# Substitutions in a nanobody against a Holdemania flavodoxin-like protein

The target is a flavodoxin-like domain-containing protein from Holdemania: MKISIVYQSLTGNTRQLAEAVQAVLPSEMLFYIGTPDAEALKADLIFVGSWTDKGLFSQPMLDFLAQCHNKSLALFATCGFGQAEEYYQAILQRTAAKIPADNLILASFACQGRMHESVKQRYQTMQAKEPDNPRWTSLLENYDSALSHPDNTDLQRCQQFARDVLTKIK

The starting nanobody, numbered sequentially like the target: EVKLVESGGGLVQPGGSLRLSCAASGSDFLFIVMGWYRQTPGKQRDLVADILLSLKANYGDSVKGRFTISRDNTKNTVYLQMNSLKPEDTAVYYCYGMGDDGDEYWGQGTQVTVSS

Backbone model:
Amino acid sequence: MKISIVYQSLTGNTRQLAEAVQAVLPSEMLFYIGTPDAEALKADLIFVGSWTDKGLFSQPMLDFLAQCHNKSLALFATCGFGQAEEYYQAILQRTAAKIPADNLILASFACQGRMHESVKQRYQTMQAKEPDNPRWTSLLENYDSALSHPDNTDLQRCQQFARDVLTKIK
Amino acid sequence: EVKLVESGGGLVQPGGSLRLSCAASGSDFLFIVMGWYRQTPGKQRDLVADILLSLKANYGDSVKGRFTISRDNTKNTVYLQMNSLKPEDTAVYYCYGMGDDGDEYWGQGTQVTVSS
Repeated sequence: MKISIVYQSLTGNTRQLAEAVQAVLPSEMLFYIGTPDAEALKADLIFVGSWTDKGLFSQPMLDFLAQCHNKSLALFATCGFGQAEEYYQAILQRTAAKIPADNLILASFACQGRMHESVKQRYQTMQAKEPDNPRWTSLLENYDSALSHPDNTDLQRCQQFARDVLTKIK
Repeated sequence: EVKLVESGGGLVQPGGSLRLSCAASGSDFLFIVMGWYRQTPGKQRDLVADILLSLKANYGDSVKGRFTISRDNTKNTVYLQMNSLKPEDTAVYYCYGMGDDGDEYWGQGTQVTVSS
């Protein structure tokens, strides 16, 4: 059994998840860990992880997934919005719909990750223009809560996701 | 290009109801915030209602209790149920969306006219 971990990370959030997955795998089974590359396609099981771009995996990760055929896949993602299970499921479902149908998606996982400070600055600018709308306070609170994510609980849940995937392979 | 497309506007008598819909077209893009603003001639756009991914909704004071906003994240669509309509609700209603990067998107607007 050869396993690849393929991911893209802009701010380190998704890399932390990829490293958490790696930590649970038997070292003799890990064939590839890194960014998208044709070498990773030699594995039987591929963990595919991305930051989210407007409700989908990033375009490089979507391009990699489009090259996957007859693989077992496990999807993982980070996004800036916390306590948003319905949104996480939508990202994963919409991404899954773009994967060639001859693949088997064993499981998926998502959690919150820290956001770039430019997002906070933009929310503050918008709040100044519309100060009576409580939306901006809610979004700024989410930004602040995201700063500590992925946290240890997220990483433990990601490791459990990876262990669960391993129980599904033979 | 992402575009927001409104539907459901029209002419209705006072006390009547309308349901506005807005869907994204041109991409698989999901919005963190969706909502509705309205504008009467010579005035700035006012918030009618918005709804976050968490389904937490906010309403302008003049529509609270009469209007209900909802969203379907699987369809990336927002709805505004407008009940007990008054002549003061006459305006162009604009769909609003905000992406996870804070970029804002606006529809072209749909006319709602409440008159006998």

Every structure and binding outcome here was computed, and none was measured.

Step 1. F31Y in CDR1 and K56R in CDR2 together left the modelled interaction about as strong as in the starting design, which remained the incumbent. Neither phenylalanine nor tyrosine at binder position 31 made steady contact with the target. Arg56, another long, positively charged side chain, took over the hydrogen bond from Lys56 to the target's Ser138.

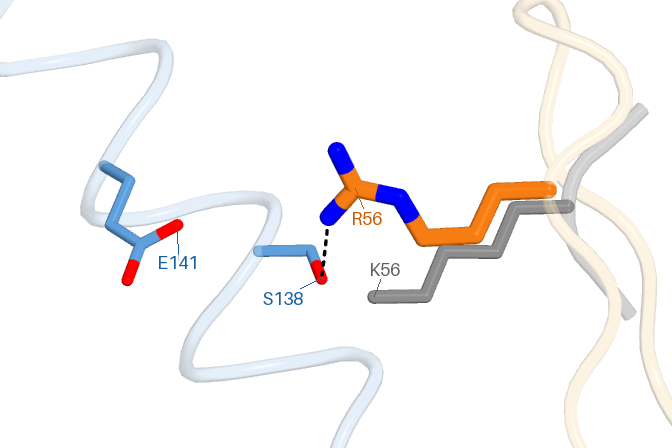
K56R near target Ser138 and Glu141, with the old side chain in gray, the new one in orange and the target's residues in blue. The close-ups each come from a single predicted structure, whose polar contacts are dashed; the text counts only contacts that most of the models share.

Step 2. K56R, now paired with A57T in CDR2, made no real difference to the modelled interaction, and the incumbent stayed. Arg56 again donated a hydrogen bond to target Ser138, while binder position 57 had no lasting contact as alanine or threonine. Elsewhere, binder Asp28 gained a salt bridge to target Arg94 and binder Gly102 lost its backbone hydrogen bond to target Arg122.

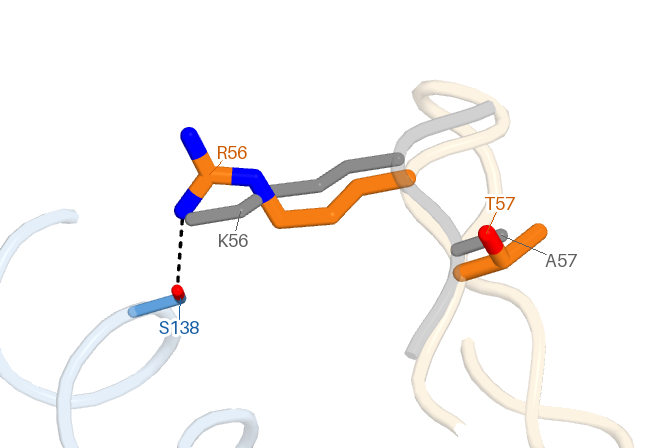
K56R and A57T, shown with target Ser138.

Step 3. With G99D in CDR3, the modelled interaction held level, so the substitution was not kept. The glycine had made no steady contact, whereas the aspartate formed a salt bridge with Lys54 in a target loop. Binder Asp100 and Asp101 already engaged that residue in the incumbent, so another acid may have had little to add.

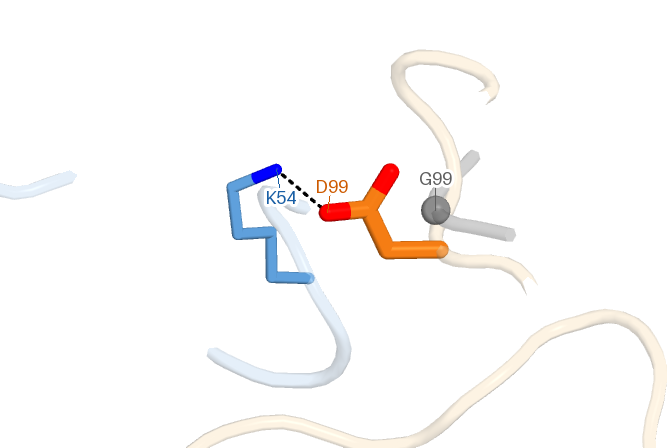
G99D beside target Lys54.

Step 4. N58D in CDR2 and D101S in CDR3 weakened the modelled interaction, and both were dropped. Asp58 rested against target Pro134 as the asparagine had. Ser101 gave up the salt bridge to target Lys54 and only grazed the target's Val119 and Arg122, while binder Asp103 switched its own salt bridge from Arg122 to Lys54. The cost could have come from either substitution or both.

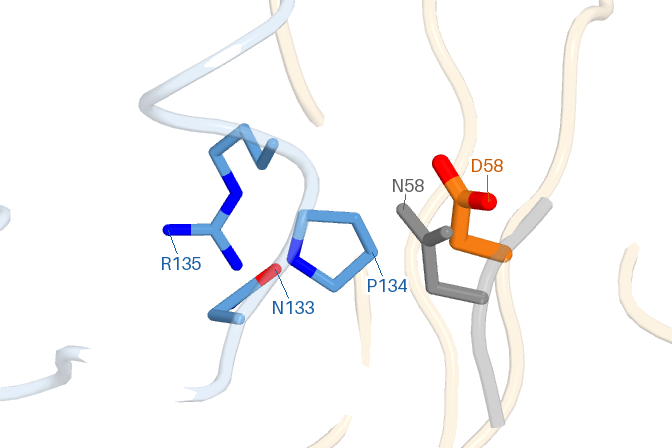
N58D with target Asn133, Pro134 and Arg135.

Step 5. A57T on its own left the modelled interaction essentially unchanged and was not carried forward. As in step 2, neither side chain at this CDR2 position engaged the target. Binder Asn58 picked up a hydrogen bond to target Asn133 as binder Leu47 lost touch with it, with no evident net benefit.

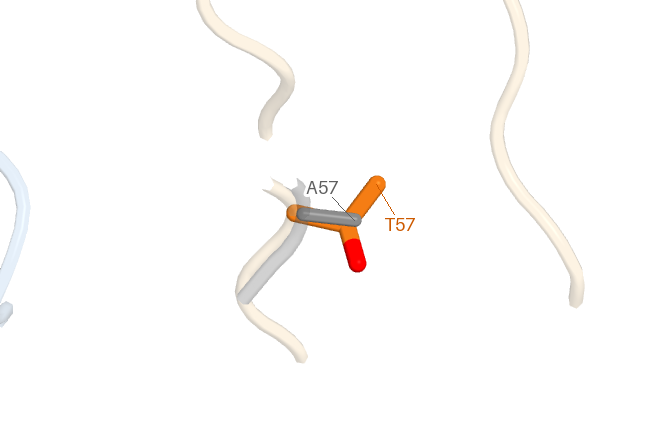
A57T, with no target residue close enough to be drawn.

Step 6. After E104V in CDR3, the modelled interaction was weaker, and the incumbent stood. Binder Glu104 had lain against target Met126, but the valine made no steady contact. Glutamate has a stretch of hydrocarbon beneath its charged tip that can rest on a methionine, and the short, branched valine probably could not reach as far.

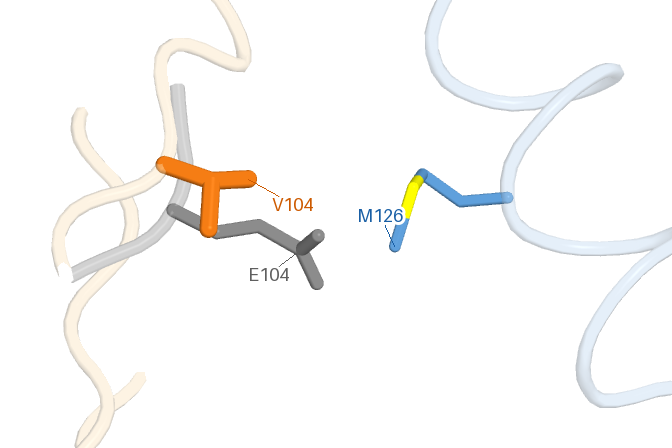
E104V near target Met126.

Step 7. E104D also gave a weaker modelled interaction and was set aside. Aspartate preserved the negative charge, yet it too lost contact with target Met126, and the binder's framework Tyr37 let go of target Glu130. Since a greasy replacement and an acidic one both fell short, length seems to have mattered more here than charge alone.

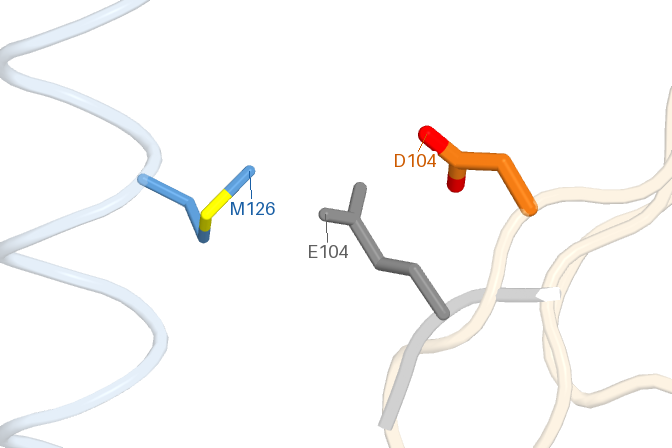
E104D near target Met126.

Step 8. L53I in CDR2 strengthened the modelled interaction and became the new incumbent. The leucine had leaned on Tyr87 in a target helix, and the isoleucine touched both that ring and Phe81 in a nearby target loop. Branching closer to the backbone probably suited this aromatic patch better. Binder Leu52 also gained contact with target Leu139. The improvement came even though binder Asp50 lost a hydrogen bond to target Asn133 and binder Asp103 lost its salt bridge to target Arg122.

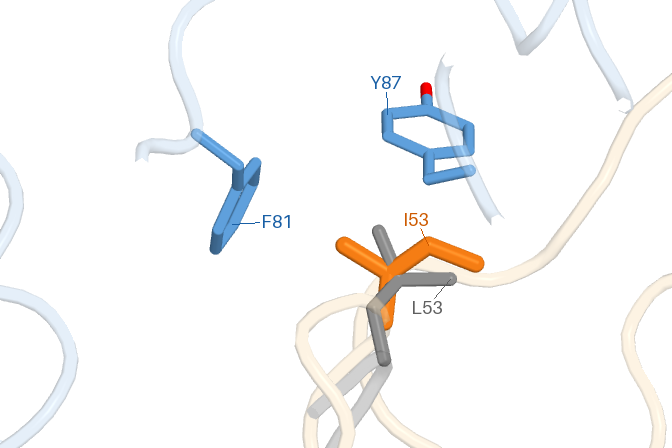
L53I with target Phe81 and Tyr87.

Step 9. D50E in CDR2 made the modelled interaction much weaker, so the L53I design remained the incumbent. Like the aspartate, the glutamate lay against target Arg135 and formed a salt bridge with it, so that contact does not explain the size of the drop. The extra carbon may have nudged the surfaces out of register: binder Leu52, Asn73 and Met98 lost contacts with target Leu139, Glu86 and Met126, respectively.

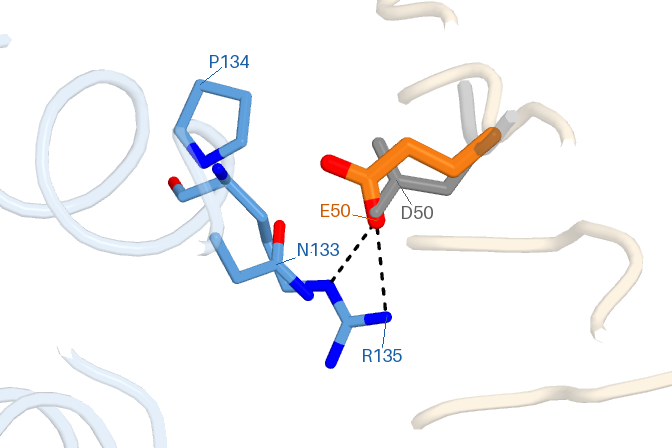
D50E with target Asn133, Pro134 and Arg135.

Step 10. The modelled interaction stayed about the same with D28E in CDR1, and the incumbent was retained. The binder's backbone hydrogen bond to target Arg94 survived, as might be expected of a bond that does not use the binder's side chain. The longer glutamate also formed a salt bridge with target Lys98, but the added charge pair brought no clear gain.

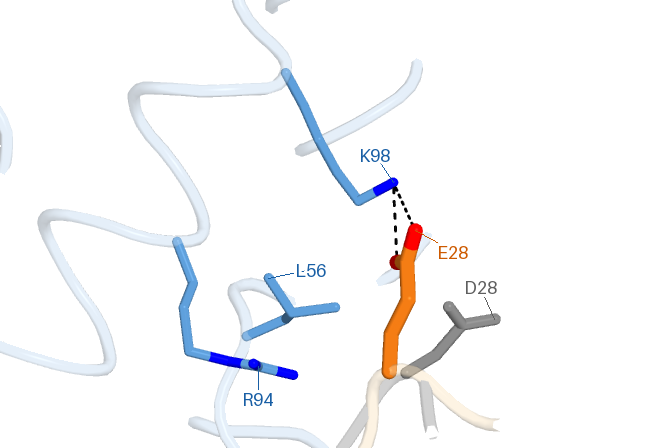
D28E with target Leu56, Arg94 and Lys98.

Step 11. N58S in CDR2 produced a weaker modelled interaction and was discarded. Serine still touched target Pro134, while binder Asn73 lost its hydrogen bond to target Glu86 and other bonds shifted. The local contacts offer no clear explanation. Together with step 4, the result suggests a preference for asparagine's neutral amide here, though only this step tested the position alone.

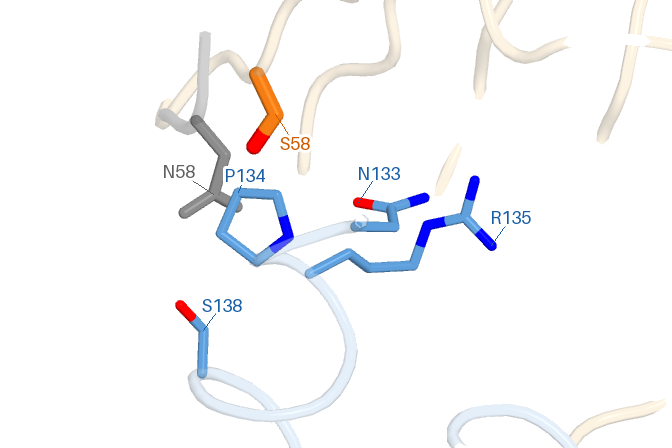
N58S with target Asn133, Pro134, Arg135 and Ser138.

Step 12. When L30Y was tried in CDR1, the modelled interaction weakened, and leucine was kept. Binder Leu30 had nestled against target Tyr87 and Arg94 while its backbone hydrogen-bonded to that of target Lys54. Tyrosine kept the side-chain contacts and added target Ala90, but the backbone bond disappeared. The larger ring may have pushed the binder's loop out of bonding position.

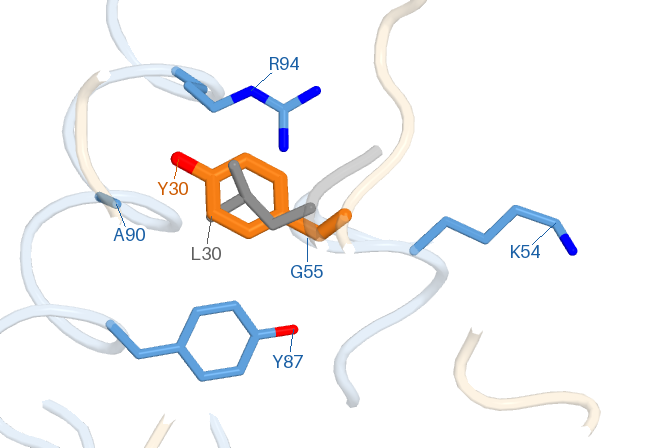
L30Y among target Lys54, Gly55, Tyr87, Ala90 and Arg94.

Step 13. G102H in CDR3 led to a weaker modelled interaction and was not adopted. The glycine had only brushed target Arg122 and Met126, whereas the histidine pressed against target Arg122 and Tyr123 and made hydrogen bonds to both. Elsewhere, however, binder Leu30, Tyr37 and Lys56 lost their hydrogen bonds to target Lys54, Glu130 and Ser138. Making room for the ring probably disturbed the wider fit.

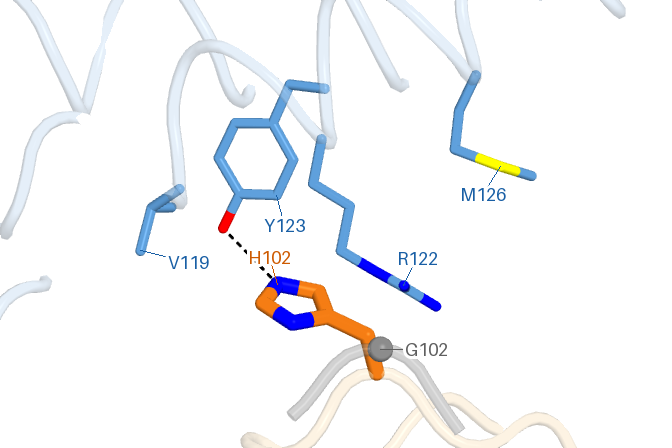
G102H with target Val119, Arg122, Tyr123 and Met126.

Step 14. With D50Y in CDR2, the modelled interaction became far weaker, and the incumbent held. Tyrosine lay against target Pro134 and Arg135 but could not replace the aspartate's salt bridge. Binder Val33 lost contact with Arg135, and binder Lys56 with target Ser138. Binder Glu104 paired with Arg135 instead, but sat close to the like charge of target Glu130. Taken with step 9, this suggests that position 50 had little room for anything larger than aspartate.

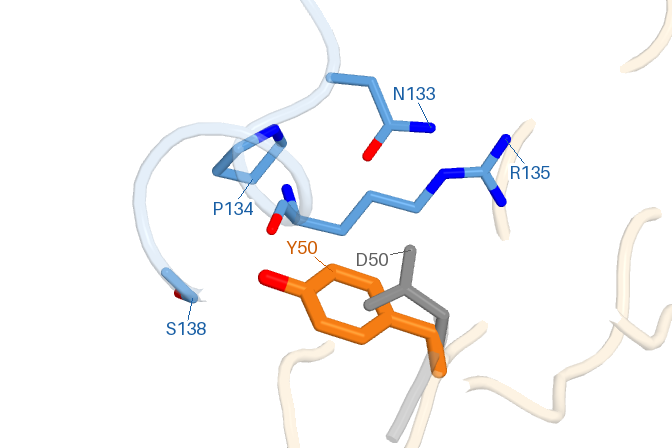
D50Y with target Asn133, Pro134, Arg135 and Ser138.

Step 15. L52V in CDR2 and Y96A in CDR3 sharply weakened the modelled interaction, and neither was kept. The shorter Val52 only skimmed target Leu139, which the leucine had rested on. Ala96 lost both the tyrosine's hydrogen bond to target Arg135 and its packing against that side chain. Both substitutions removed contacts, so the loss cannot be assigned to one of them.

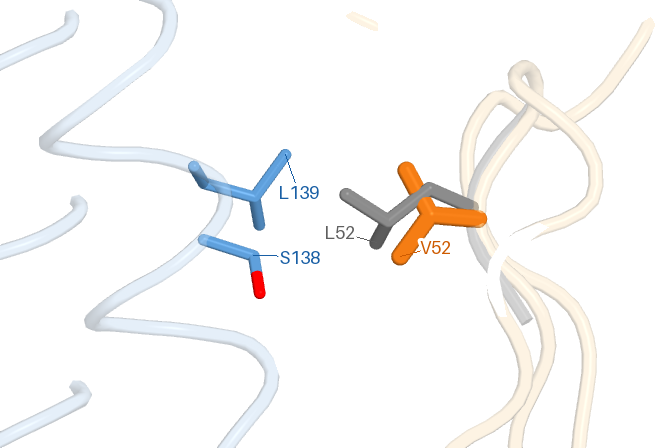
L52V near target Ser138 and Leu139.

Step 16. Y96Q and D100L, both in CDR3, left the modelled interaction roughly where it was, and the incumbent stayed. Gln96 retained a hydrogen bond to target Arg135 without the tyrosine's packing. Binder Asp100 had hydrogen-bonded to the backbone of target Lys54, but sat near the like charge of target Asp53. Leu100 traded those for contacts with the target's Gly80, Phe81 and Met115, and its backbone hydrogen bond moved from target Arg122 to Tyr123. Both substitutions may have been harmless, or one may have offset the other.

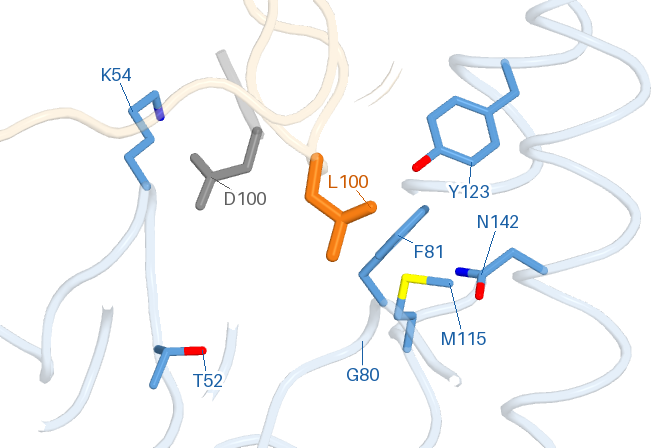
D100L with target residues including Lys54, Gly80, Phe81, Met115 and Tyr123.

Step 17. I53P and S54N in CDR2 gave a stronger modelled interaction, and the pair was carried forward. Pro53 kept the isoleucine's contacts with target Phe81 and Tyr87. Proline's compact ring can stack against aromatic rings and may also have steadied the binder's loop. Binder Ser54 had lightly touched target Phe81, Gly82 and Ala84, and Asn54 made similarly faint contact with target Gly82, Gln83, Ala84 and Asn142. Binder Leu30, Leu47 and Asn73 gained packing against target Ala90, Pro134 and Tyr87, respectively. Neither substitution was tried alone, so the credit belongs to the pair.

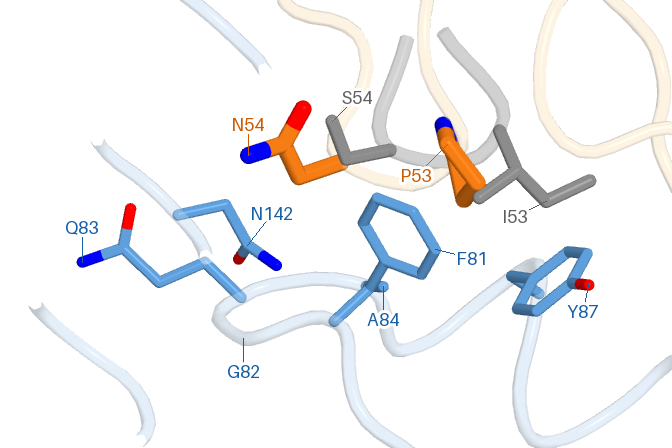
I53P and S54N with target Phe81, Gly82, Gln83, Ala84, Tyr87 and Asn142.

The design from step 17 was the best overall. It differed from the start only by L53P and S54N, yet its modelled interaction was far stronger, and its interface was predicted with confidence.

Final nanobody: EVKLVESGGGLVQPGGSLRLSCAASGSDFLFIVMGWYRQTPGKQRDLVADILPNLKANYGDSVKGRFTISRDNTKNTVYLQMNSLKPEDTAVYYCYGMGDDGDEYWGQGTQVTVSS

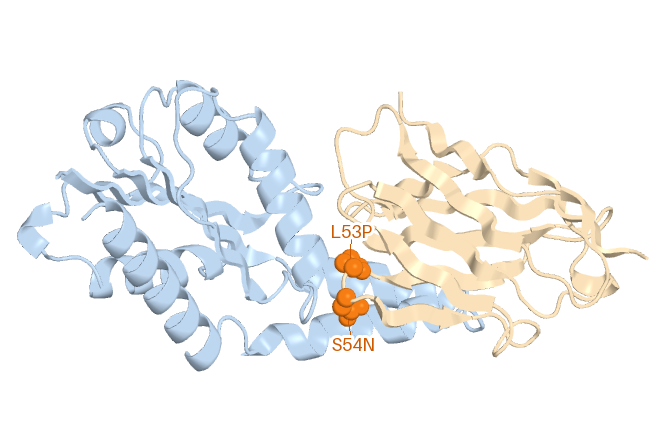
The whole final complex, with the target in pale blue, the binder in pale orange and the side chains that differ from the start as orange spheres.

For this target, the predictions favor a compact, nonpolar side chain at binder position 53 that meets both target Phe81 and Tyr87. Isoleucine improved on leucine, and proline did better still when paired with Asn54. At binder position 30 they favor leucine, which lay against target Tyr87 and Arg94 while preserving the backbone bond to target Lys54.

Around target Arg135, the predictions favor a short acid, aspartate, at binder position 50. They also appear to favor a hydrogen-bonding side chain at binder position 96 and leucine at 52 to reach target Leu139, though those positions were changed only in pairs. Asparagine was preferred at binder position 58, beside target Pro134. The long glutamate was preferred at 104, although its contact with target Met126 did not persist in the final model.

The changes to avoid, according to these predictions, are extra bulk at binder positions 30, 50 and 102, shorter side chains at 58 and 104, and trimming 52 and 96 together. New salt bridges from binder positions 28 and 99 brought no clear predicted gain, and new contacts seemed to help little when they displaced the existing fit.